Client: The target is the protein ApaG from Betaproteobacteria. Its site is mostly beta strands, with neighbouring loops and a short helix.

Target sequence: MSHLSKKIEISVLTEYMPSHSSDEESKYFFAYSVTIKNESDINVQLVSRHWKIVNSNGNIKTVDGIGVIGEQPIIYPGDNFTYTSATEIDTPIGEMYGSYSMETEFGERFDAEIPKFDLIMPRSLH

Starting minibinder, 88 residues: MKFKKYSQHFYLPLPQDKEISQEEVEKYMEIVREFLKKKGVEAEVEQRIDPETGRPIIRVFAKKGEDPKKNLRVMSEIIEMLNLGAIV

Structure prediction before any mutation:
Amino acid sequence: MSHLSKKIEISVLTEYMPSHSSDEESKYFFAYSVTIKNESDINVQLVSRHWKIVNSNGNIKTVDGIGVIGEQPIIYPGDNFTYTSATEIDTPIGEMYGSYSMETEFGERFDAEIPKFDLIMPRSLH
Amino acid sequence: MKFKKYSQHFYLPLPQDKEISQEEVEKYMEIVREFLKKKGVEAEVEQRIDPETGRPIIRVFAKKGEDPKKNLRVMSEIIEMLNLGAIV
Repeated sequence: MSHLSKKIEISVLTEYMPSHSSDEESKYFFAYSVTIKNESDINVQLVSRHWKIVNSNGNIKTVDGIGVIGEQPIIYPGDNFTYTSATEIDTPIGEMYGSYSMETEFGERFDAEIPKFDLIMPRSLH
Repeated sequence: MKFKKYSQHFYLPLPQDKEISQEEVEKYMEIVREFLKKKGVEAEVEQRIDPETGRPIIRVFAKKGEDPKKNLRVMSEIIEMLNLGAIV
């Protein structure tokens, strides 16, 4: 079970959206792209997503949902699944982390860890 | 051509502060299609329903193995251009 978790490679790219964000309204928007690669020898299905979004004040928002916006892709050995979405935090710096609940073709459930990544508004310098 | 095929999905929430008519959804989808065409991105644009809220969202499905970083930037531009929200 834990060995399967090590065979799911998850990587995330982020991008700050300056025109969509507002310091005056304390709104900081980030796009993020997740790539999930199945490096195991068996099919795995993404069942549910589980996110923690943490701002600089230590406030945590939790998101749990069916698949990725309802989609539960089967990821074949050696293949990947990539999706892009967005998040909003109310401080210029924060972080996200979480997991995907996965199911093997044999019905075994396990979690694939999403490694923590930062959400950082780029600063202007003088 | 030798790069692995990417399955590229983008989820664009429509404005959440009001009810959105089907006609408005179609207008957003048309704008997204035209922008993608201008950027040379081959994609399908479809309406989906967010199962958590029951509200319409736009899904963009890129058919070519585009680099995820390029697609991230294109989708960020769409979100900013249309002043869309966020969905996690």

Consultant: The structures and binding effects here are inferred by computation, not observed. The binder's first strand pairs with target T82 and T84, its second helix lies across target L13 to H20, and its tail reaches target W51.

Client: Does the binder attach better after H9T/E80T?

Consultant: No, it is predicted to attach less well. Strand residue H9 rests against target F81 and Y83 and forms backbone hydrogen bonds with T82 and T84, whereas threonine hardly reaches that strand. In the helix, E80T loses target H20. Weaker strand pairing is a plausible cause, though neither swap is isolated. The start remains the running best.

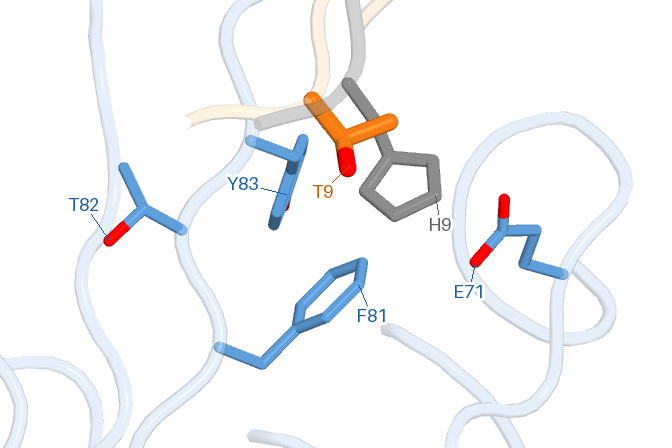
H9T is shown with the old side chain gray, the new one orange, and target E71, F81, T82 and Y83 blue. The close-ups each come from a single predicted structure, whose polar contacts are dashed; the discussion ignores those that don't recur across predictions.

Client: Would dropping Y11F/E52D mean missing a better binder?

Consultant: Yes, keep it; predicted binding improves, making it the running best. On the strand, F11 gives up tyrosine's hydrogen bond to target E71 but still meets V68, I69 and Y83, a hydrophobic patch suited to phenylalanine. In a loop, the shorter D52 gains a salt bridge to target R49. Either swap could be responsible.

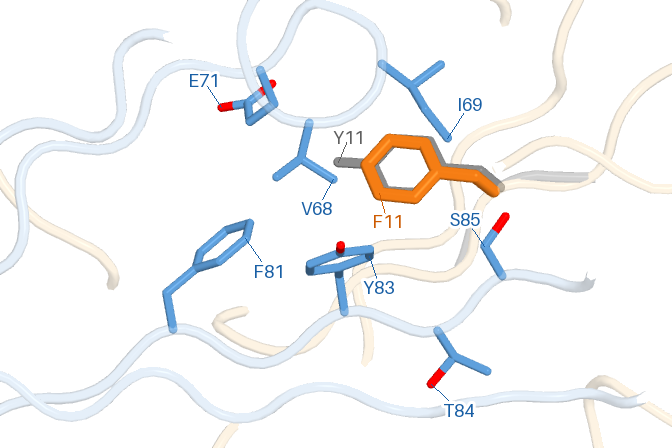
Y11F is shown beside target V68, I69, E71 and Y83.

Client: Does M75Y/S76A make the binder stickier?

Consultant: Yes, far stickier in the predictions, and it becomes the running best. Both sit in the second helix. Y75 keeps methionine's contacts with target T84 and S85, adds A31 and A86, and hydrogen bonds to the latter's backbone. A76 touches target M17, as serine does. The ring's broader coverage of the sheet may explain the gain, but alanine also favors helices, so the credit stays open.

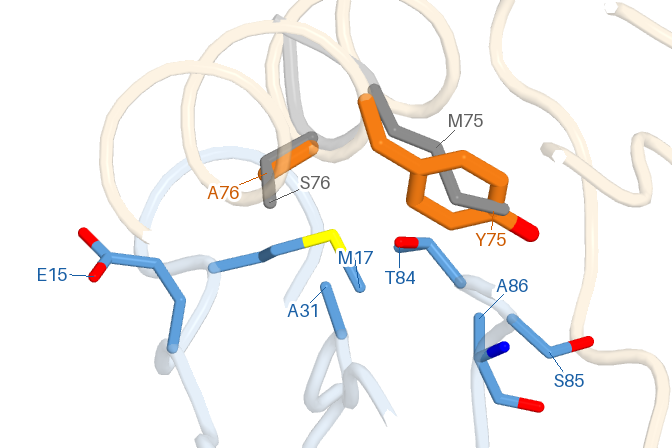
M75Y/S76A is shown with target M17, A31, T84, S85 and A86.

Client: What happens to binding with F3Y/I87W?

Consultant: It is predicted to deteriorate, so both swaps are left behind. Loop residue Y3 gains contacts with target E71, P73 and F81, and W87 in the tail keeps isoleucine's partners. However, binder Y75 loses its hold on target A86. Perhaps the bulky tryptophan disturbs that neighbourhood.

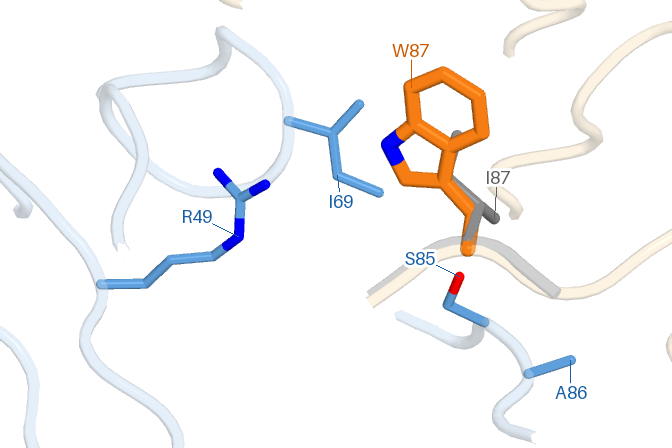
I87W is shown among target R49, I69, S85 and A86.

Client: Can R73N/G85V be regarded as beneficial?

Consultant: No, it is computed to be severely detrimental and is discarded. In the helix, N73 loses arginine's salt bridge to target E15. In the tail, V85 finds no lasting partner and may restrict a backbone shape that glycine allows. Either or both could matter.

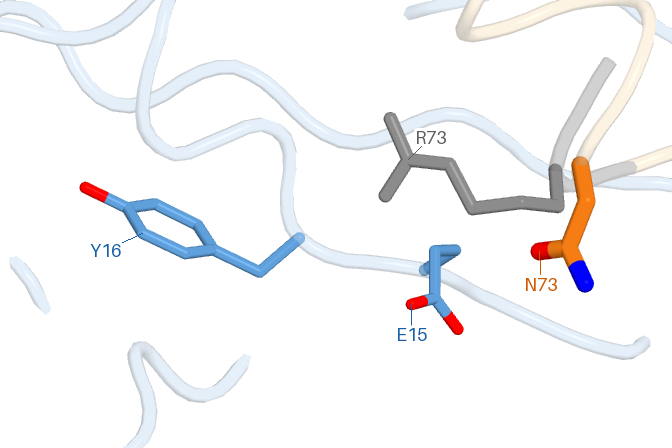
R73N is shown beside target E15 and Y16.

Client: Does the R73K candidate retain less affinity than the running best?

Consultant: No, predicted affinity is about the same. Lysine keeps the salt bridge to target E15 with less packing, suggesting that a positive charge suffices. Ties leave the running best unchanged, so R73 stays.

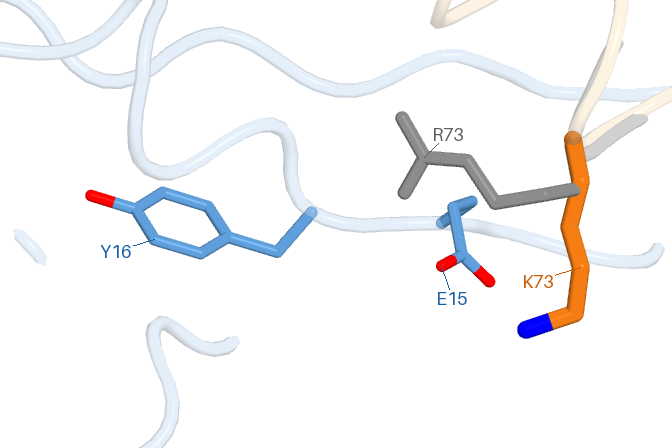
R73K is shown beside target E15 and Y16.

Client: Could you say whether K69R helps the binder attach?

Consultant: It is expected to attach about as before. At this helix position, arginine leans on target L13, which lysine only grazes, but that apparently adds little.

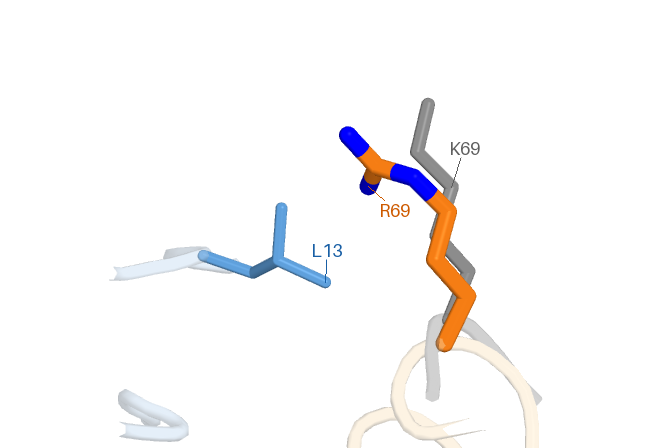
K69R is shown next to target L13.

Client: I'm tempted to drop P68L. Would I miss a better binder?

Consultant: No, modelled binding is about the same. The helix proline skims target L13, while leucine settles against target T82 without evident benefit.

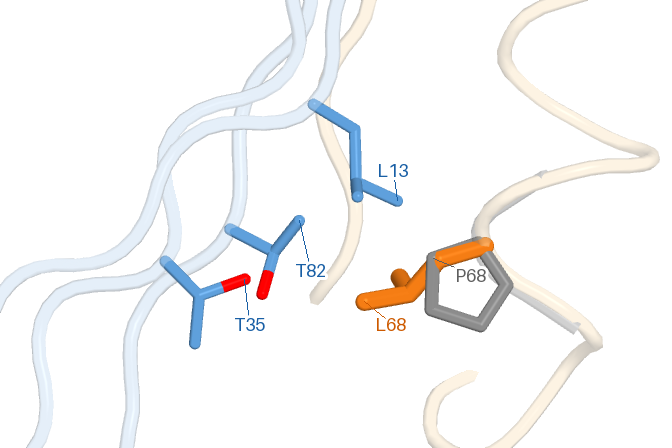
P68L is shown with target L13, T35 and T82.

Client: Does D52E make it stickier?

Consultant: No, about equally sticky by prediction. Glutamate loses the salt bridge to target R49 but keeps the hydrogen bond to the I66 backbone. This reversal hints that Y11F matters more in the earlier pair, although the surrounding design differs.

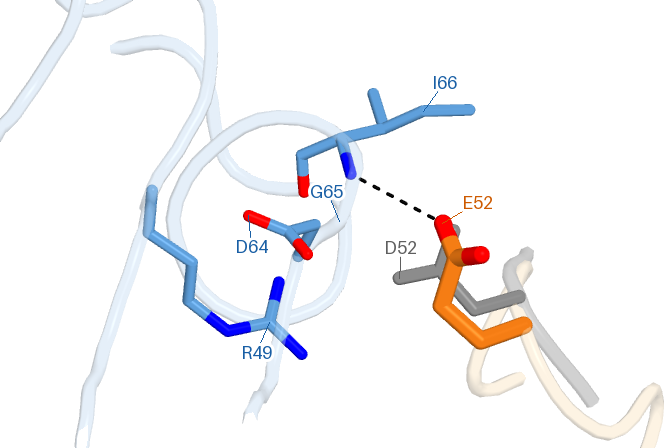
D52E is shown with target R49, G65 and I66.

Client: What happens when the binder carries K64Y?

Consultant: Predicted binding stays level. The loop lysine only brushes target D79, and tyrosine makes no stable contact. Binder Y75 also loses target A86 here, so that loss alone seems insufficient to explain F3Y/I87W.

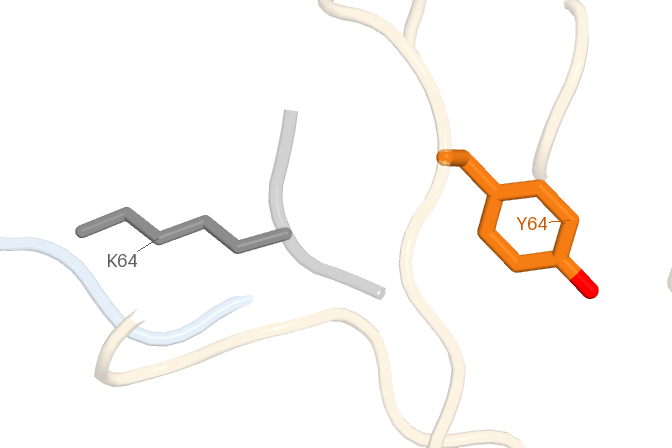
K64Y is shown with the old binder laid onto the new pose and no target residue close enough to draw.

Client: Is K69R/R73K beneficial for engaging the target?

Consultant: No, it is computed to be inconsequential. As in the separate helix swaps, R69 meets target L13 and K73 pairs with target E15, preserving both charges.

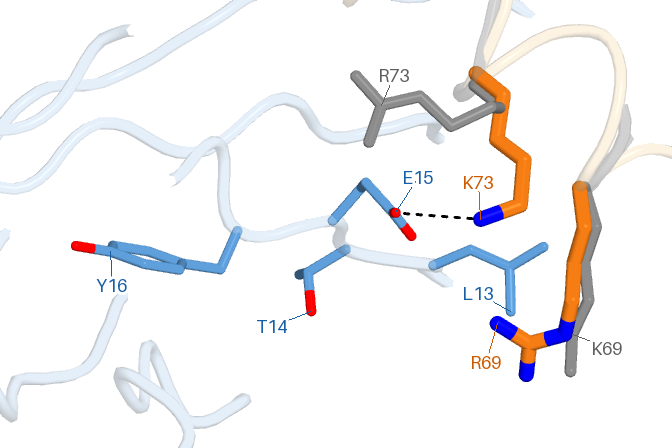
K69R/R73K is shown with target L13, T14, E15 and Y16.

Client: Does Q8V/P68L retain less affinity than the running best?

Consultant: No, expected affinity is similar. Valine suits a strand and touches target T82 as glutamine does, while L68 now rests on target L13. The extra hydrophobic surface brings no apparent advantage.

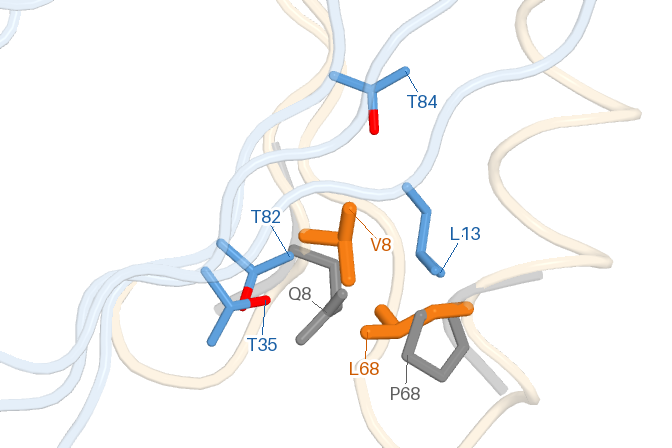
Q8V/P68L is shown with target L13, T35, T82 and T84.

Client: Does the binder attach better after F11T/D52E?

Consultant: No, about as before in the predictions. T11 loses target V68 and Y83 but keeps I69 and the backbone bond to T84. E52 gives up the bridge to target R49. A ring at binder position 11 thus seems dispensable, though new contacts from binder F3, K4 and S7 may compensate.

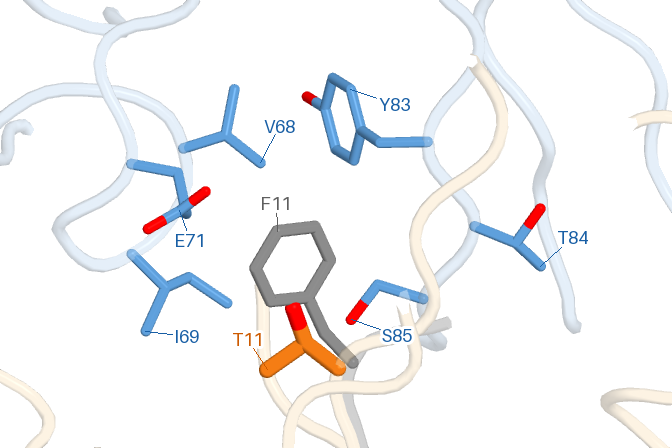
F11T is shown beside target V68, I69, Y83 and T84.

Client: Would skipping D52G cost me a better binder?

Consultant: No, it is predicted to bind about the same. Glycine abandons the loop's contacts at this position with target R49, G65 and I66, suggesting that they contribute little overall.

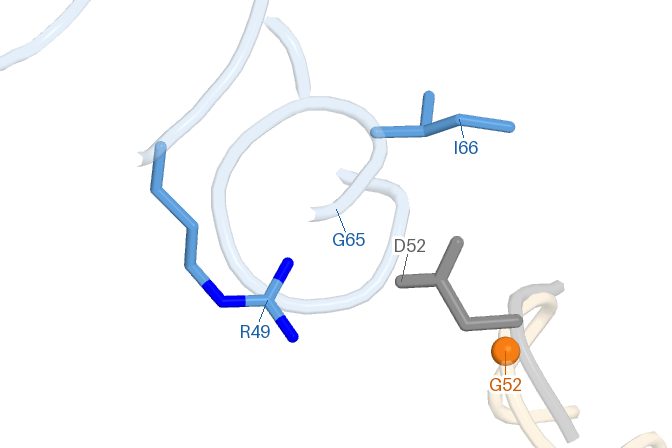
D52G is shown with target R49, G65 and I66.

Client: Does F10W make the binder stickier?

Consultant: Yes, it is modelled as stickier and becomes the running best. Both rings lie against target T84 from the first strand, and binder K69 gains a hydrogen bond to the target T14 backbone. The larger ring may fill space better, but the contacts don't settle the reason.

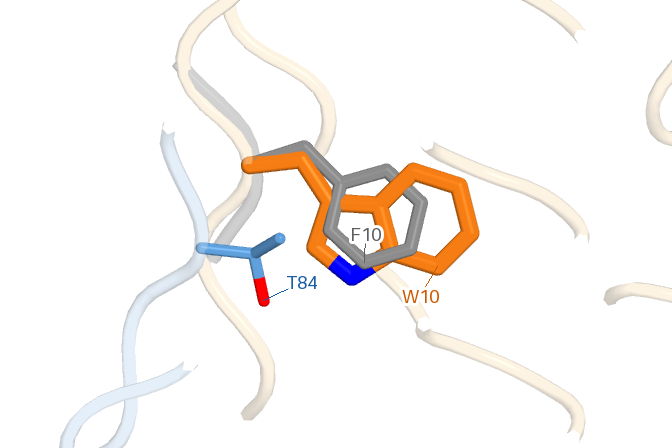
F10W is shown next to target T84.

Client: With W10 in place, what happens with D52E?

Consultant: Binding is expected to stay level, so D52 remains. Glutamate again keeps target G65 and I66 while losing the R49 salt bridge.

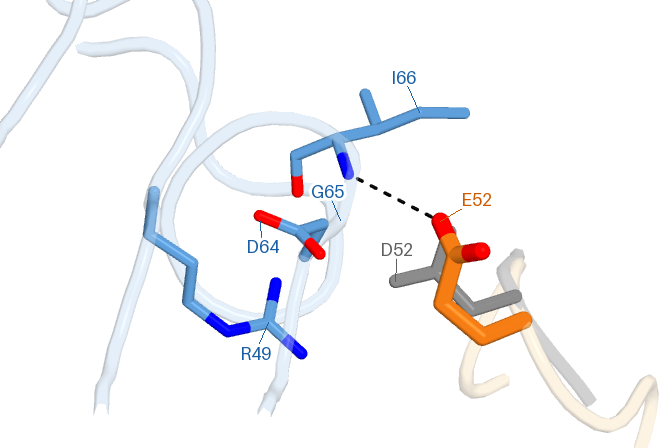
D52E is shown with target R49, D64, G65 and I66.

Client: Which candidate is best overall?

Consultant: The one carrying F10W/Y11F/E52D/M75Y/S76A. Its predicted binding is far better than the start's, and its interface is modelled with confidence.

Its sequence: MKFKKYSQHWFLPLPQDKEISQEEVEKYMEIVREFLKKKGVEAEVEQRIDPDTGRPIIRVFAKKGEDPKKNLRVYAEIIEMLNLGAIV

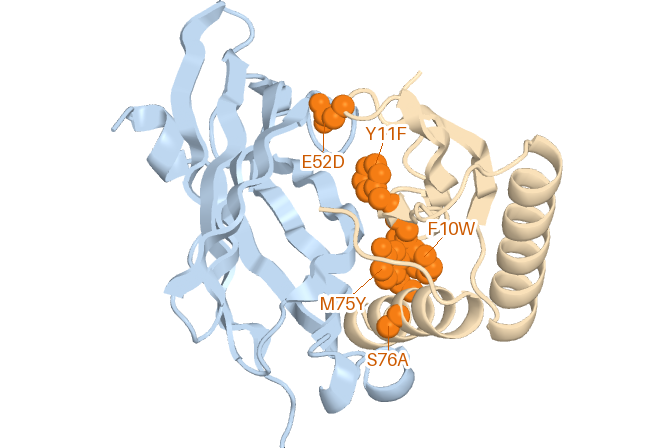
The whole final complex is shown with the target pale blue, the binder pale orange, and side chains that differ from the start as orange spheres.

Client: What does this target want from a binder?

Consultant: The predictions favor a strand paired with target T82 and T84, carrying H9, a large aromatic at position 10, and a residue at 11 that reaches target I69, whether phenylalanine or threonine. On the helix, they favor Y75 together with A76, and a positive charge at 73 facing target E15. Hydrophobic binder residues L72 and V88 also make broad contacts, around target A31 and W51 respectively, though no swap tests them.

Binder positions 8, 52, 64, 68 and 69 tolerate the swaps tried. The predictions argue against H9T/E80T, F3Y/I87W and especially R73N/G85V, without singling out either member of each pair. They also suggest that an added contact, even a salt bridge, need not improve binding.